User: What is the target, and where does the binder sit on it?

Advisor: The target is a MoaD/ThiS family protein from Chitinophagaceae, possibly just one domain of it. The binder, a nanobody, sits against a largely hydrophobic strand surface, the neighboring loops and the C-terminal tail.

User: Here are the sequences.

Target: MDITVLFFGQLAELADTNETVFQSVIDTDALKIQLQQKYPPFADAAYIIAVNKIVTDQNIPLFNGATVALLPPFSGG

Starting nanobody: QVQLVESGGGLVQAGGSLRLSCAASGRTSDLAMMGWFRQAPGKEREFVAAIDLDGDSTYYADSVKGRFTISRDNAKNTVYLQMNSLKPEDTAVYYCAASDFVSKDPSRRGIWQYWGQGTQVTVSS

Backbone model:
């Protein structure tokens, strides 16, 4: 069971990659915990979560093949 | 990969109207939202309006509701901002923005990945 995570903007620099895969992640709260375990600077980073192209602010379930985008809270023009 | 080109800005007297256009080009197939922000001198860039490109949902800042209308032309990857009953307070550089993501709160600037160069709107008293 795979969840694809995409890092946008300065978050890609923080993760030193623009894409990674997590397994056995049941929801977005669980993803946040695994993110900071794999990438410790994410414990203190601000980011917006989008699941399958839809921005969410609440804990929602994740299913096999979901794509999760992590977006910085601000973007430059 | 996506380029946005604004047009339609200019000088107009208070009470007048302008129509802004924003044409998206490049790899536009993944775009989910387009919208408008504006920035007056000495102020932060603020949300004006947005439209969900797959649905009919539109979003407006309170300051422009009832005066501005956002619309789109699906065939041309173009959005429009019809601005009626313009006020001097509407004077700003207006920026087109686009996103691969849908949000119920499009005022969050972080969701907008692509930005135009801006077009000046000046409303004289």
């Amino acid at each position: 069971m795979d969840i694809t995570v995409l890092f946008f903007g300065q978050l890609a620099e923080l993760a030193d990659t623009n894409e990674t895969v997590f397994q056995s992640v049941i929801d977005t709260d669980a993803l946040k915990i695994q993110l900071q375990q794999k990438y410790p600077p994410f414990a203190d980073a601000a980011y917006i979560i989008a699941v399958n192209k839809i921005v969410t602010d609440q804990n929602i379930p994740l299913f096999n093949g979901a794509t999760v985008a992590l977006l910085p809270p601000f973007s430059g023009g | 990969q996506v380029q946005l080109v604004e047009s339609g800005g200019g000088l107009v007297q208070a009470g007048g109207s302008l129509r802004l256009s924003c044409a998206a080009s490049g790899r536009t197939s993944d775009l989910a939202m387009m919208g408008w922000f504006r920035q007056a001198p000495g102020k932060e860039r603020e949300f004006v309006a947005a439209i969900d490109l797959d649905g009919d949902s539109t979003y407006y800042a309170d300051s422009v509701k009832g005066r501005f209308t956002i619309s789109r032309d699906n065939a041309k990857n173009t959005v429009y901002l019809q601005m009626n009953s313009l006020k001097p307070e509407d004077t700003a550089v207006y920026y087109c923005a686009a996103s691969d993501f849908v949000s119920k709160d499009p005022s969050r600037r972080g969701i907008w990945q692509y930005w135009g160069q801006g077009t000046q709107v000046t409303v004289s008293s």

How do they meet?

Advisor: The target offers strand residues F8, I48, A50, A69 and L71, loop residues K53, I54, V55 and D57, and the tail from P72 to G77. The nanobody reaches them mostly through CDR3, with D30 in CDR1 and W115 in the framework also making contact. Numbering is sequential along each chain, with no antibody scheme. Every complex here is a computed model, and every binding outcome is a prediction drawn from it, not a measurement. Each variant is compared with the parent, the best design so far.

User: What happens with S103→Y and R108→F in CDR3?

Advisor: The variant ranks far worse. In the parent, S103 rests on target V55, while R108 lies against target I48 and forms a salt bridge with D57. Phenylalanine cannot make that bridge, and tyrosine may be too bulky, but the variant has no reliable placement and neither swap can be singled out.

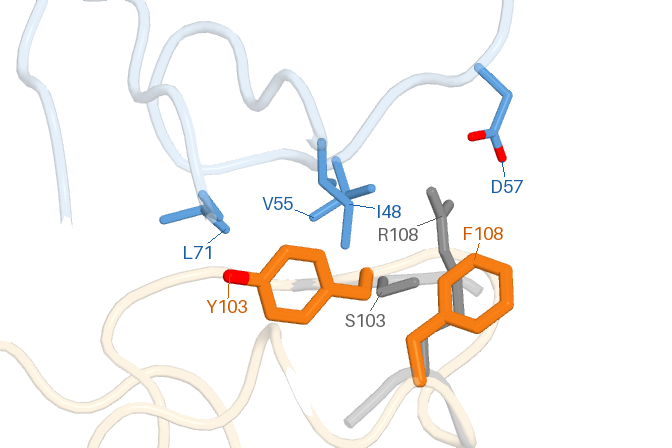
R108→F and S103→Y, overlaid on the parent's pose, near target I48, V55, D57 and L71, with old side chains gray, new ones orange and target residues blue. In every panel, a dashed line is a polar contact in that particular model; the text follows the consensus of the predictions, so the two can differ.

User: And D100→N with F101→W, also in CDR3?

Advisor: This pair also ranks far worse, and the model finds no dependable pose. D100 only grazes target K53, whereas F101 nestles among target F8, A50, K53, A69 and L71. The larger tryptophan may overfill that patch, though the lost charge at 100 could also matter.

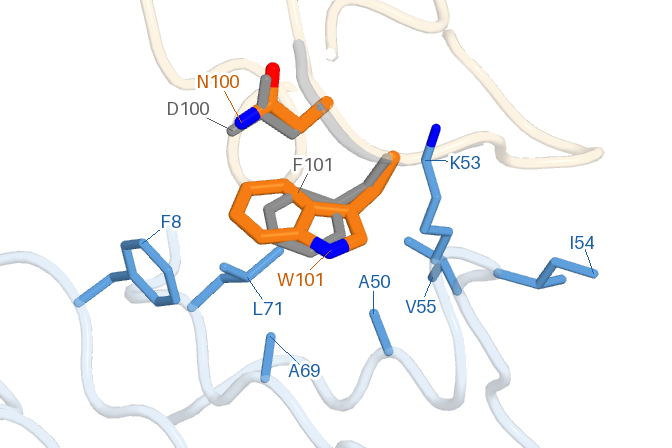
F101→W and D100→N, with target F8, A50, K53, A69 and L71.

User: How does F101→V do?

Advisor: It ranks worse. Valine still touches target A50, K53 and L71 and picks up V55, but no longer reaches F8 or A69. Binder W112 also loses its backbone hydrogen bond to target S75. A short side chain seems unable to span the patch.

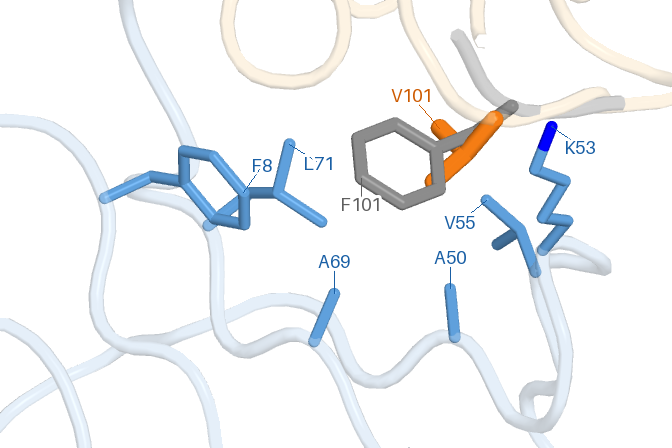
F101→V among target F8, A50, K53, V55, A69 and L71.

User: What about F101→L?

Advisor: Leucine ranks far worse, with no trustworthy pose to inspect. Hydrophobicity alone is apparently not enough, and the flat phenyl ring may matter. The contacts do not explain why leucine fares below valine.

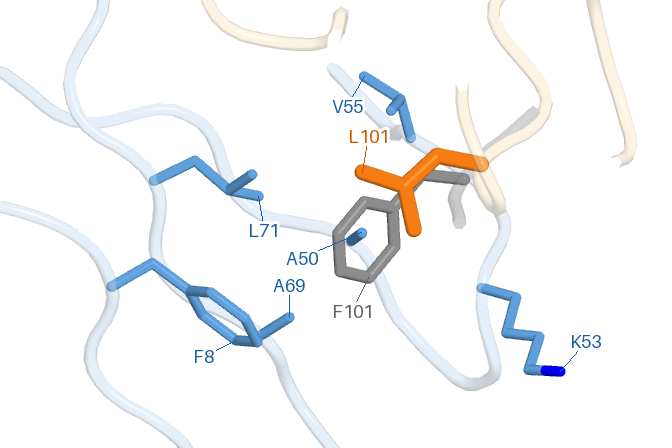
F101→L beside target F8, A50, A69 and L71.

User: Suppose F101→W comes with G110→Q in CDR3.

Advisor: That variant ranks far worse. The parent's G110 makes a backbone-to-backbone hydrogen bond with target P73, so the swaps alter both the strand contact and the tail contact. The resulting placement is too uncertain to show which suffers.

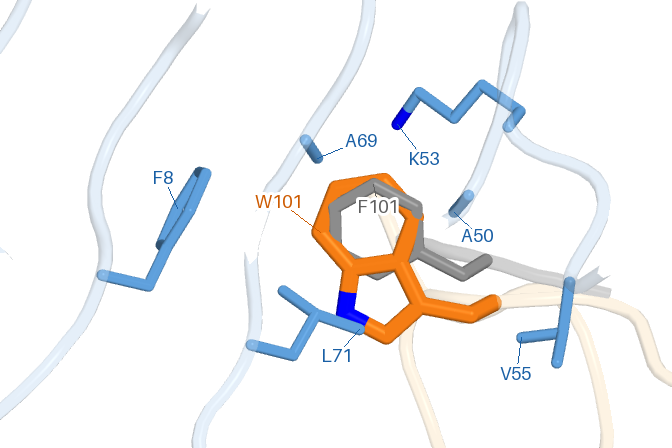
F101→W with target F8, A50, K53, A69 and L71.

User: And G110→K alone?

Advisor: By itself it ranks far worse, and the nanobody has no settled position. Lysine retains the backbone groups that could bond to target P73, but glycine needs less room and can adopt backbone angles that other residues resist. Either property could be needed here.

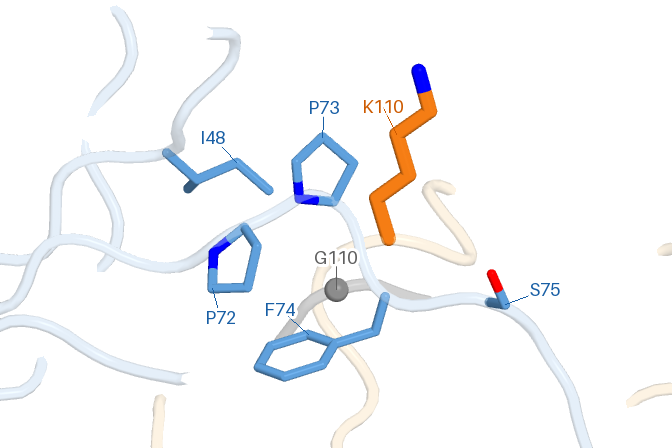
G110→K near target I48 and the tail from P72 to S75.

User: What do V102→I and Q113→L do in CDR3?

Advisor: Together they rank better and are carried into the new parent. I102 keeps valine's backbone hydrogen bonds with target K53 and V55, and L113 lies on target F8 as glutamine did, although binder W115 loses touch with target G77. Leucine plausibly suits the aromatic F8 better than a polar amide, and isoleucine's branched side chain favors an extended backbone, as valine's does. The gain belongs to the pair.

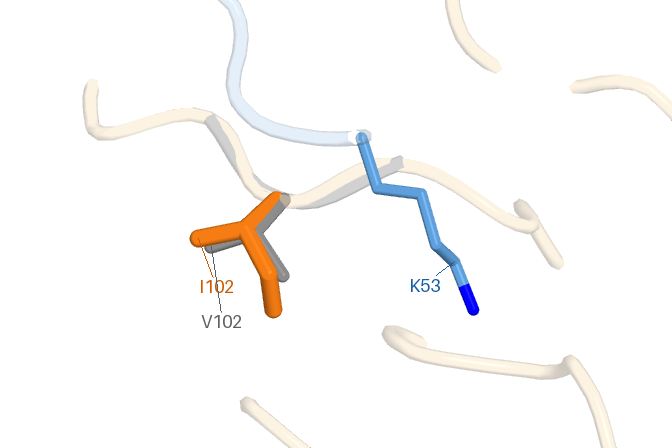
V102→I next to target K53.

User: How does G110→E fare on that parent?

Advisor: It ranks far worse. Glutamate leans on target I48 and P73, but the backbone bond to P73 is gone. Binder R108 comes off I48, and W115 stops resting on target S75. The added side chain appears to disturb its neighbors' fit.

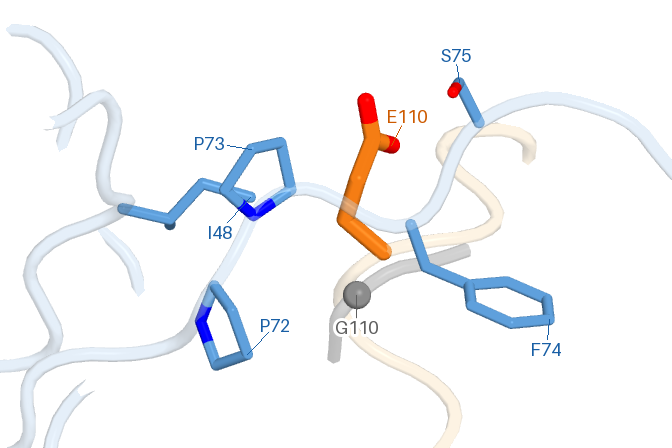
G110→E with target I48, P73, F74 and S75.

User: What about F101→M with G110→L?

Advisor: The two rank far worse, and no convincing complex emerges. Flexible methionine replaces the ring on the target's strands, and leucine adds bulk where glycine bonds to target P73. Either could be responsible.

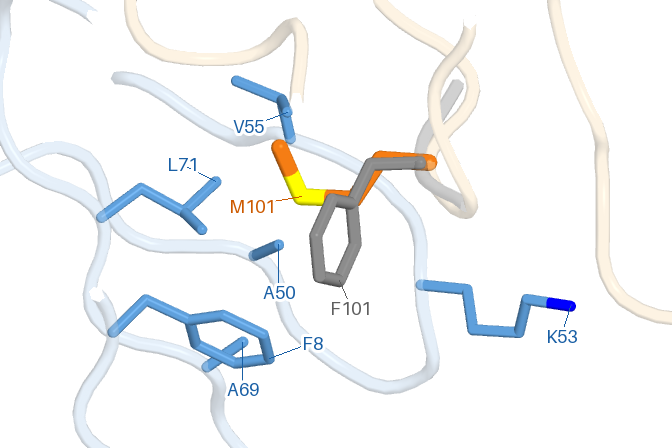
F101→M, overlaid on the parent's pose, with target F8, A50, A69 and L71.

User: And D30→Y in CDR1 with L113→F?

Advisor: This combination ranks far worse. Y30 keeps the backbone hydrogen bond to target K53, and F113 touches target L71 as well as F8, while binder W115 slips off target S75. Removing a negative charge near K53, or crowding the tail with a ring, might be costly, but the contacts do not account well for so large a drop.

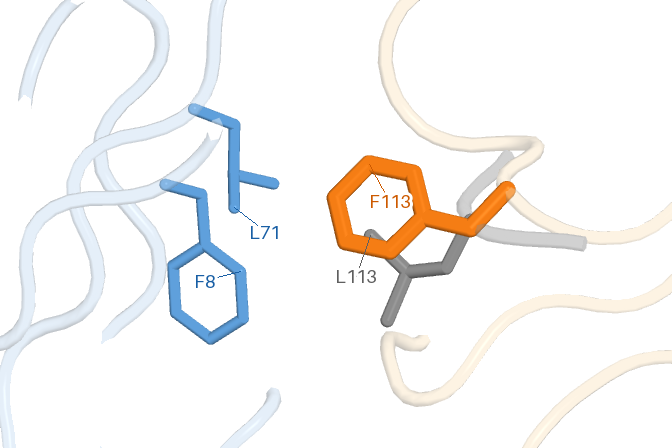
L113→F beside target F8 and L71.

User: How about I102→K and S103→A?

Advisor: The variant ranks worse. K102 preserves the backbone bonds to target K53 and V55 and adds contact with I54, and A103 still rests on V55. Binder D30 trades its backbone bond to K53 for a salt bridge. Little is visibly lost, so a positive charge near K53 or the missing serine hydroxyl is only a possible cause.

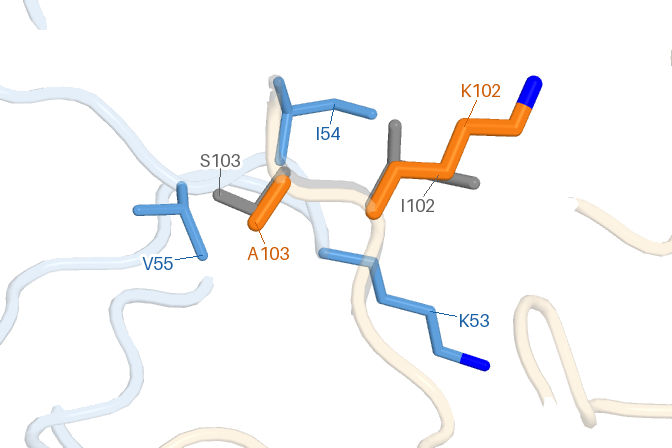
I102→K and S103→A along target K53, I54 and V55.

User: What does R109→E do in CDR3?

Advisor: It ranks better, so E109 joins the parent. Arginine only brushes target P73, F74 and S75, and glutamate only brushes P73 and S75, so no new contact explains the gain. The charge reversal may ease repulsion with the binder's own R108 or suit the target's overall electrostatics.

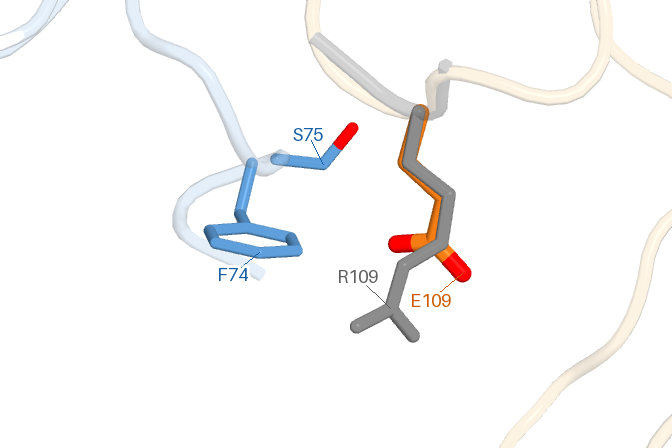
R109→E near target F74 and S75.

User: And G110→V?

Advisor: Valine ranks far worse. It touches target I48, P73 and F74 but gives up the backbone bond to P73. Binder I111 leaves I48, and W115 loses both its hydrogen bond and its packing with target S75. With lysine, glutamate and valine each costly alone, the problem is probably having a side chain at all.

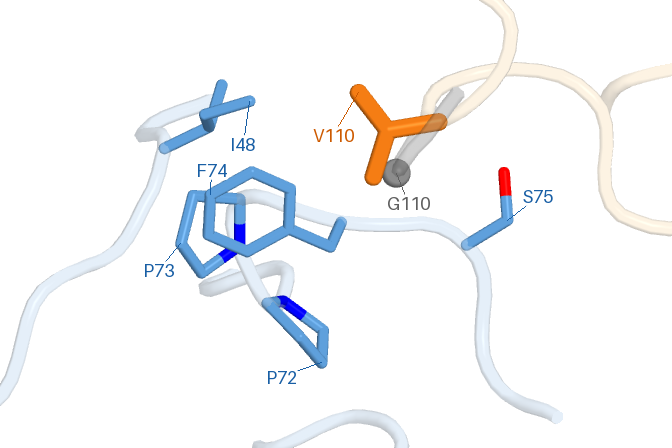
G110→V against target I48, P73 and F74.

User: What happens with I102→V and E109→H?

Advisor: They rank worse. V102 keeps the backbone bonds to target K53 and V55, while H109 and binder W112 each gain a backbone hydrogen bond to target S75. Those gains leave the decline unexplained. The smaller side chain at 102 or the lost negative charge at 109 may outweigh them.

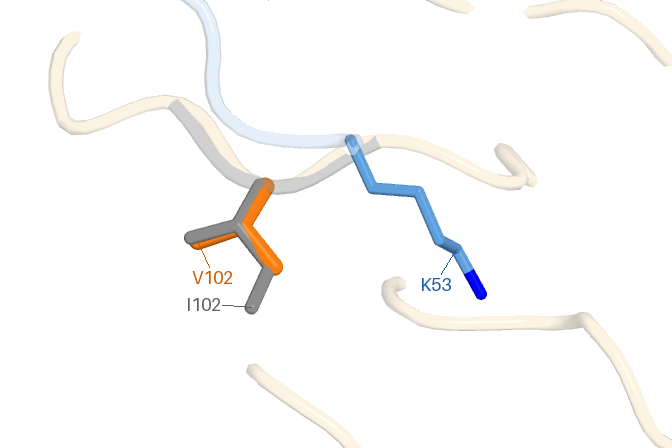
I102→V next to target K53.

User: What about S103→Y with G110→E?

Advisor: The result ranks far worse and cannot be placed with confidence. The swaps add bulk where the parent meets target V55 and P73. G110→E was already costly alone on an earlier parent, so this says little about tyrosine.

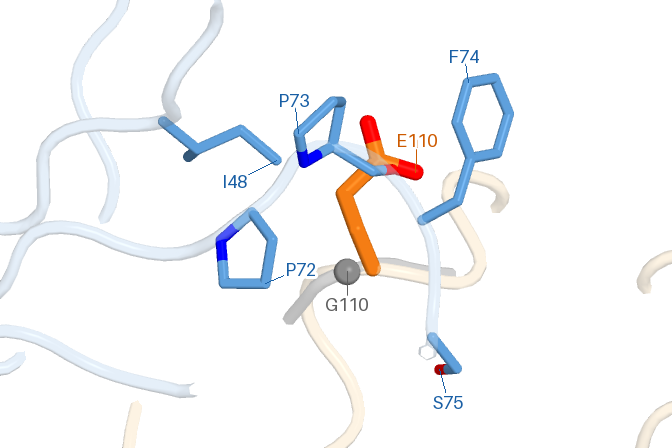
G110→E, overlaid on the parent's pose, near target I48, P73 and F74.

User: How does A32→G in CDR1 compare?

Advisor: It ranks about level with the parent, which stays. Neither residue has a lasting contact with the target, so the methyl group seems to contribute little. Elsewhere, binder I102 gains contact with target I54 and W115 loses its hydrogen bond to target S75.

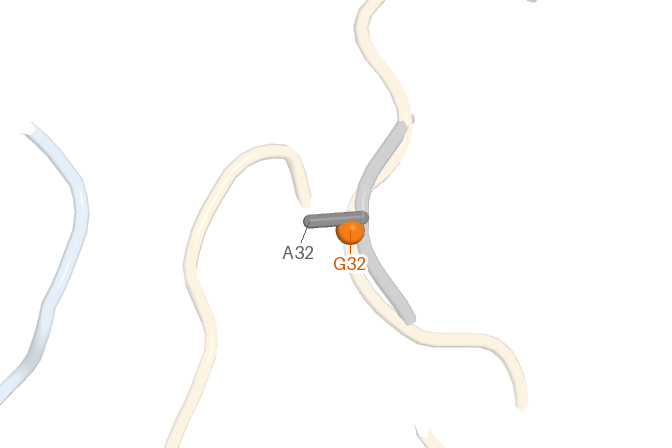
A32→G, with no target residue close enough to be drawn.

User: And D100→R with L113→Y?

Advisor: That pair ranks far worse. R100 lies on target F8, where aspartate only skimmed K53, while Y113 loses leucine's contact with F8 and finds no steady replacement. Binder I111 also comes off target I48. The larger residues may compete for space around F8, and a positive charge near K53 could add to the cost.

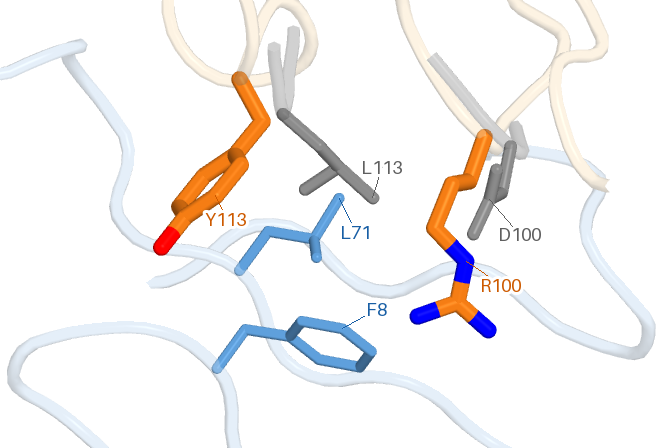
L113→Y and D100→R near target F8 and L71.

User: What about A32→L with D100→E?

Advisor: This variant ranks better and becomes the parent. L32 reaches target K53, which alanine did not, probably covering the hydrocarbon part of the lysine. E100 keeps the negative charge and, like aspartate, only grazes K53. Binder E109 also settles against target F74. The leucine contact is a plausible contributor, but neither swap appears alone.

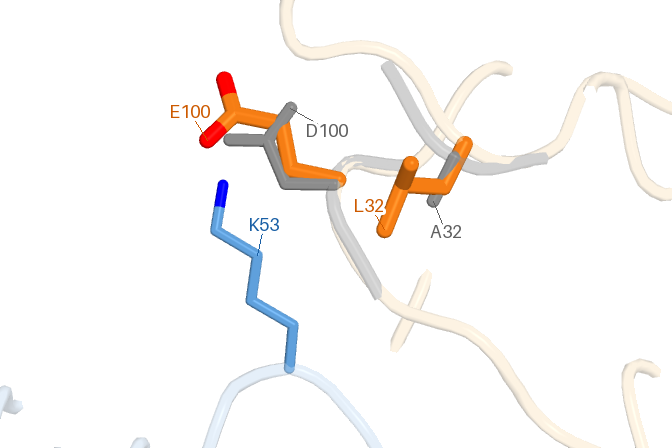
A32→L and D100→E around target K53.

User: Which design comes out best overall?

Advisor: The one carrying A32→L, D100→E, V102→I, R109→E and Q113→L. It ranks far better than the start, and its predicted interface is confident.

Its sequence is: QVQLVESGGGLVQAGGSLRLSCAASGRTSDLLMMGWFRQAPGKEREFVAAIDLDGDSTYYADSVKGRFTISRDNAKNTVYLQMNSLKPEDTAVYYCAASEFISKDPSREGIWLYWGQGTQVTVSS

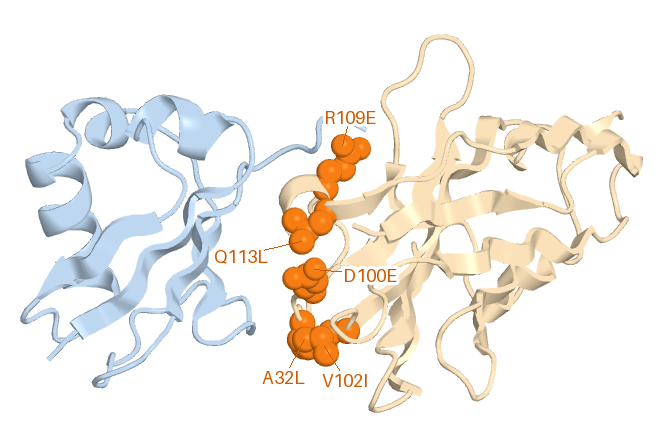
The whole final complex, with the target pale blue, the binder pale orange and the side chains that differ from the start as orange spheres.

User: So what does this target want from a binder?

Advisor: The predictions favor a CDR3 that covers the hydrophobic strands and makes backbone bonds on either side. Phenylalanine at binder position 101 fills the patch formed by target F8, A50, K53, A69 and L71. It is flanked by I111 on target I48 and L71, and by a medium-sized aliphatic residue, L113, on F8. On one side, the backbone of I102 pairs with target K53 and V55, the small S103 rests on V55, and R108 bridges to D57. On the other, G110 bonds to target P73, the backbone bonds of E109 and W112 hold S75, and W115 lies on S75 and G77.

At the edge, the predictions favor glutamate over arginine at 109, and leucine at 32 together with an acidic residue at 100 near target K53. They argue most clearly against replacing F101 or G110. Aromatic residues at 103 or 113 and positive charges at 100 or 102 also look unfavorable, though those appear only in paired swaps. Extra contacts alone do not improve predicted binding, especially when they displace the backbone bond to the target's tail.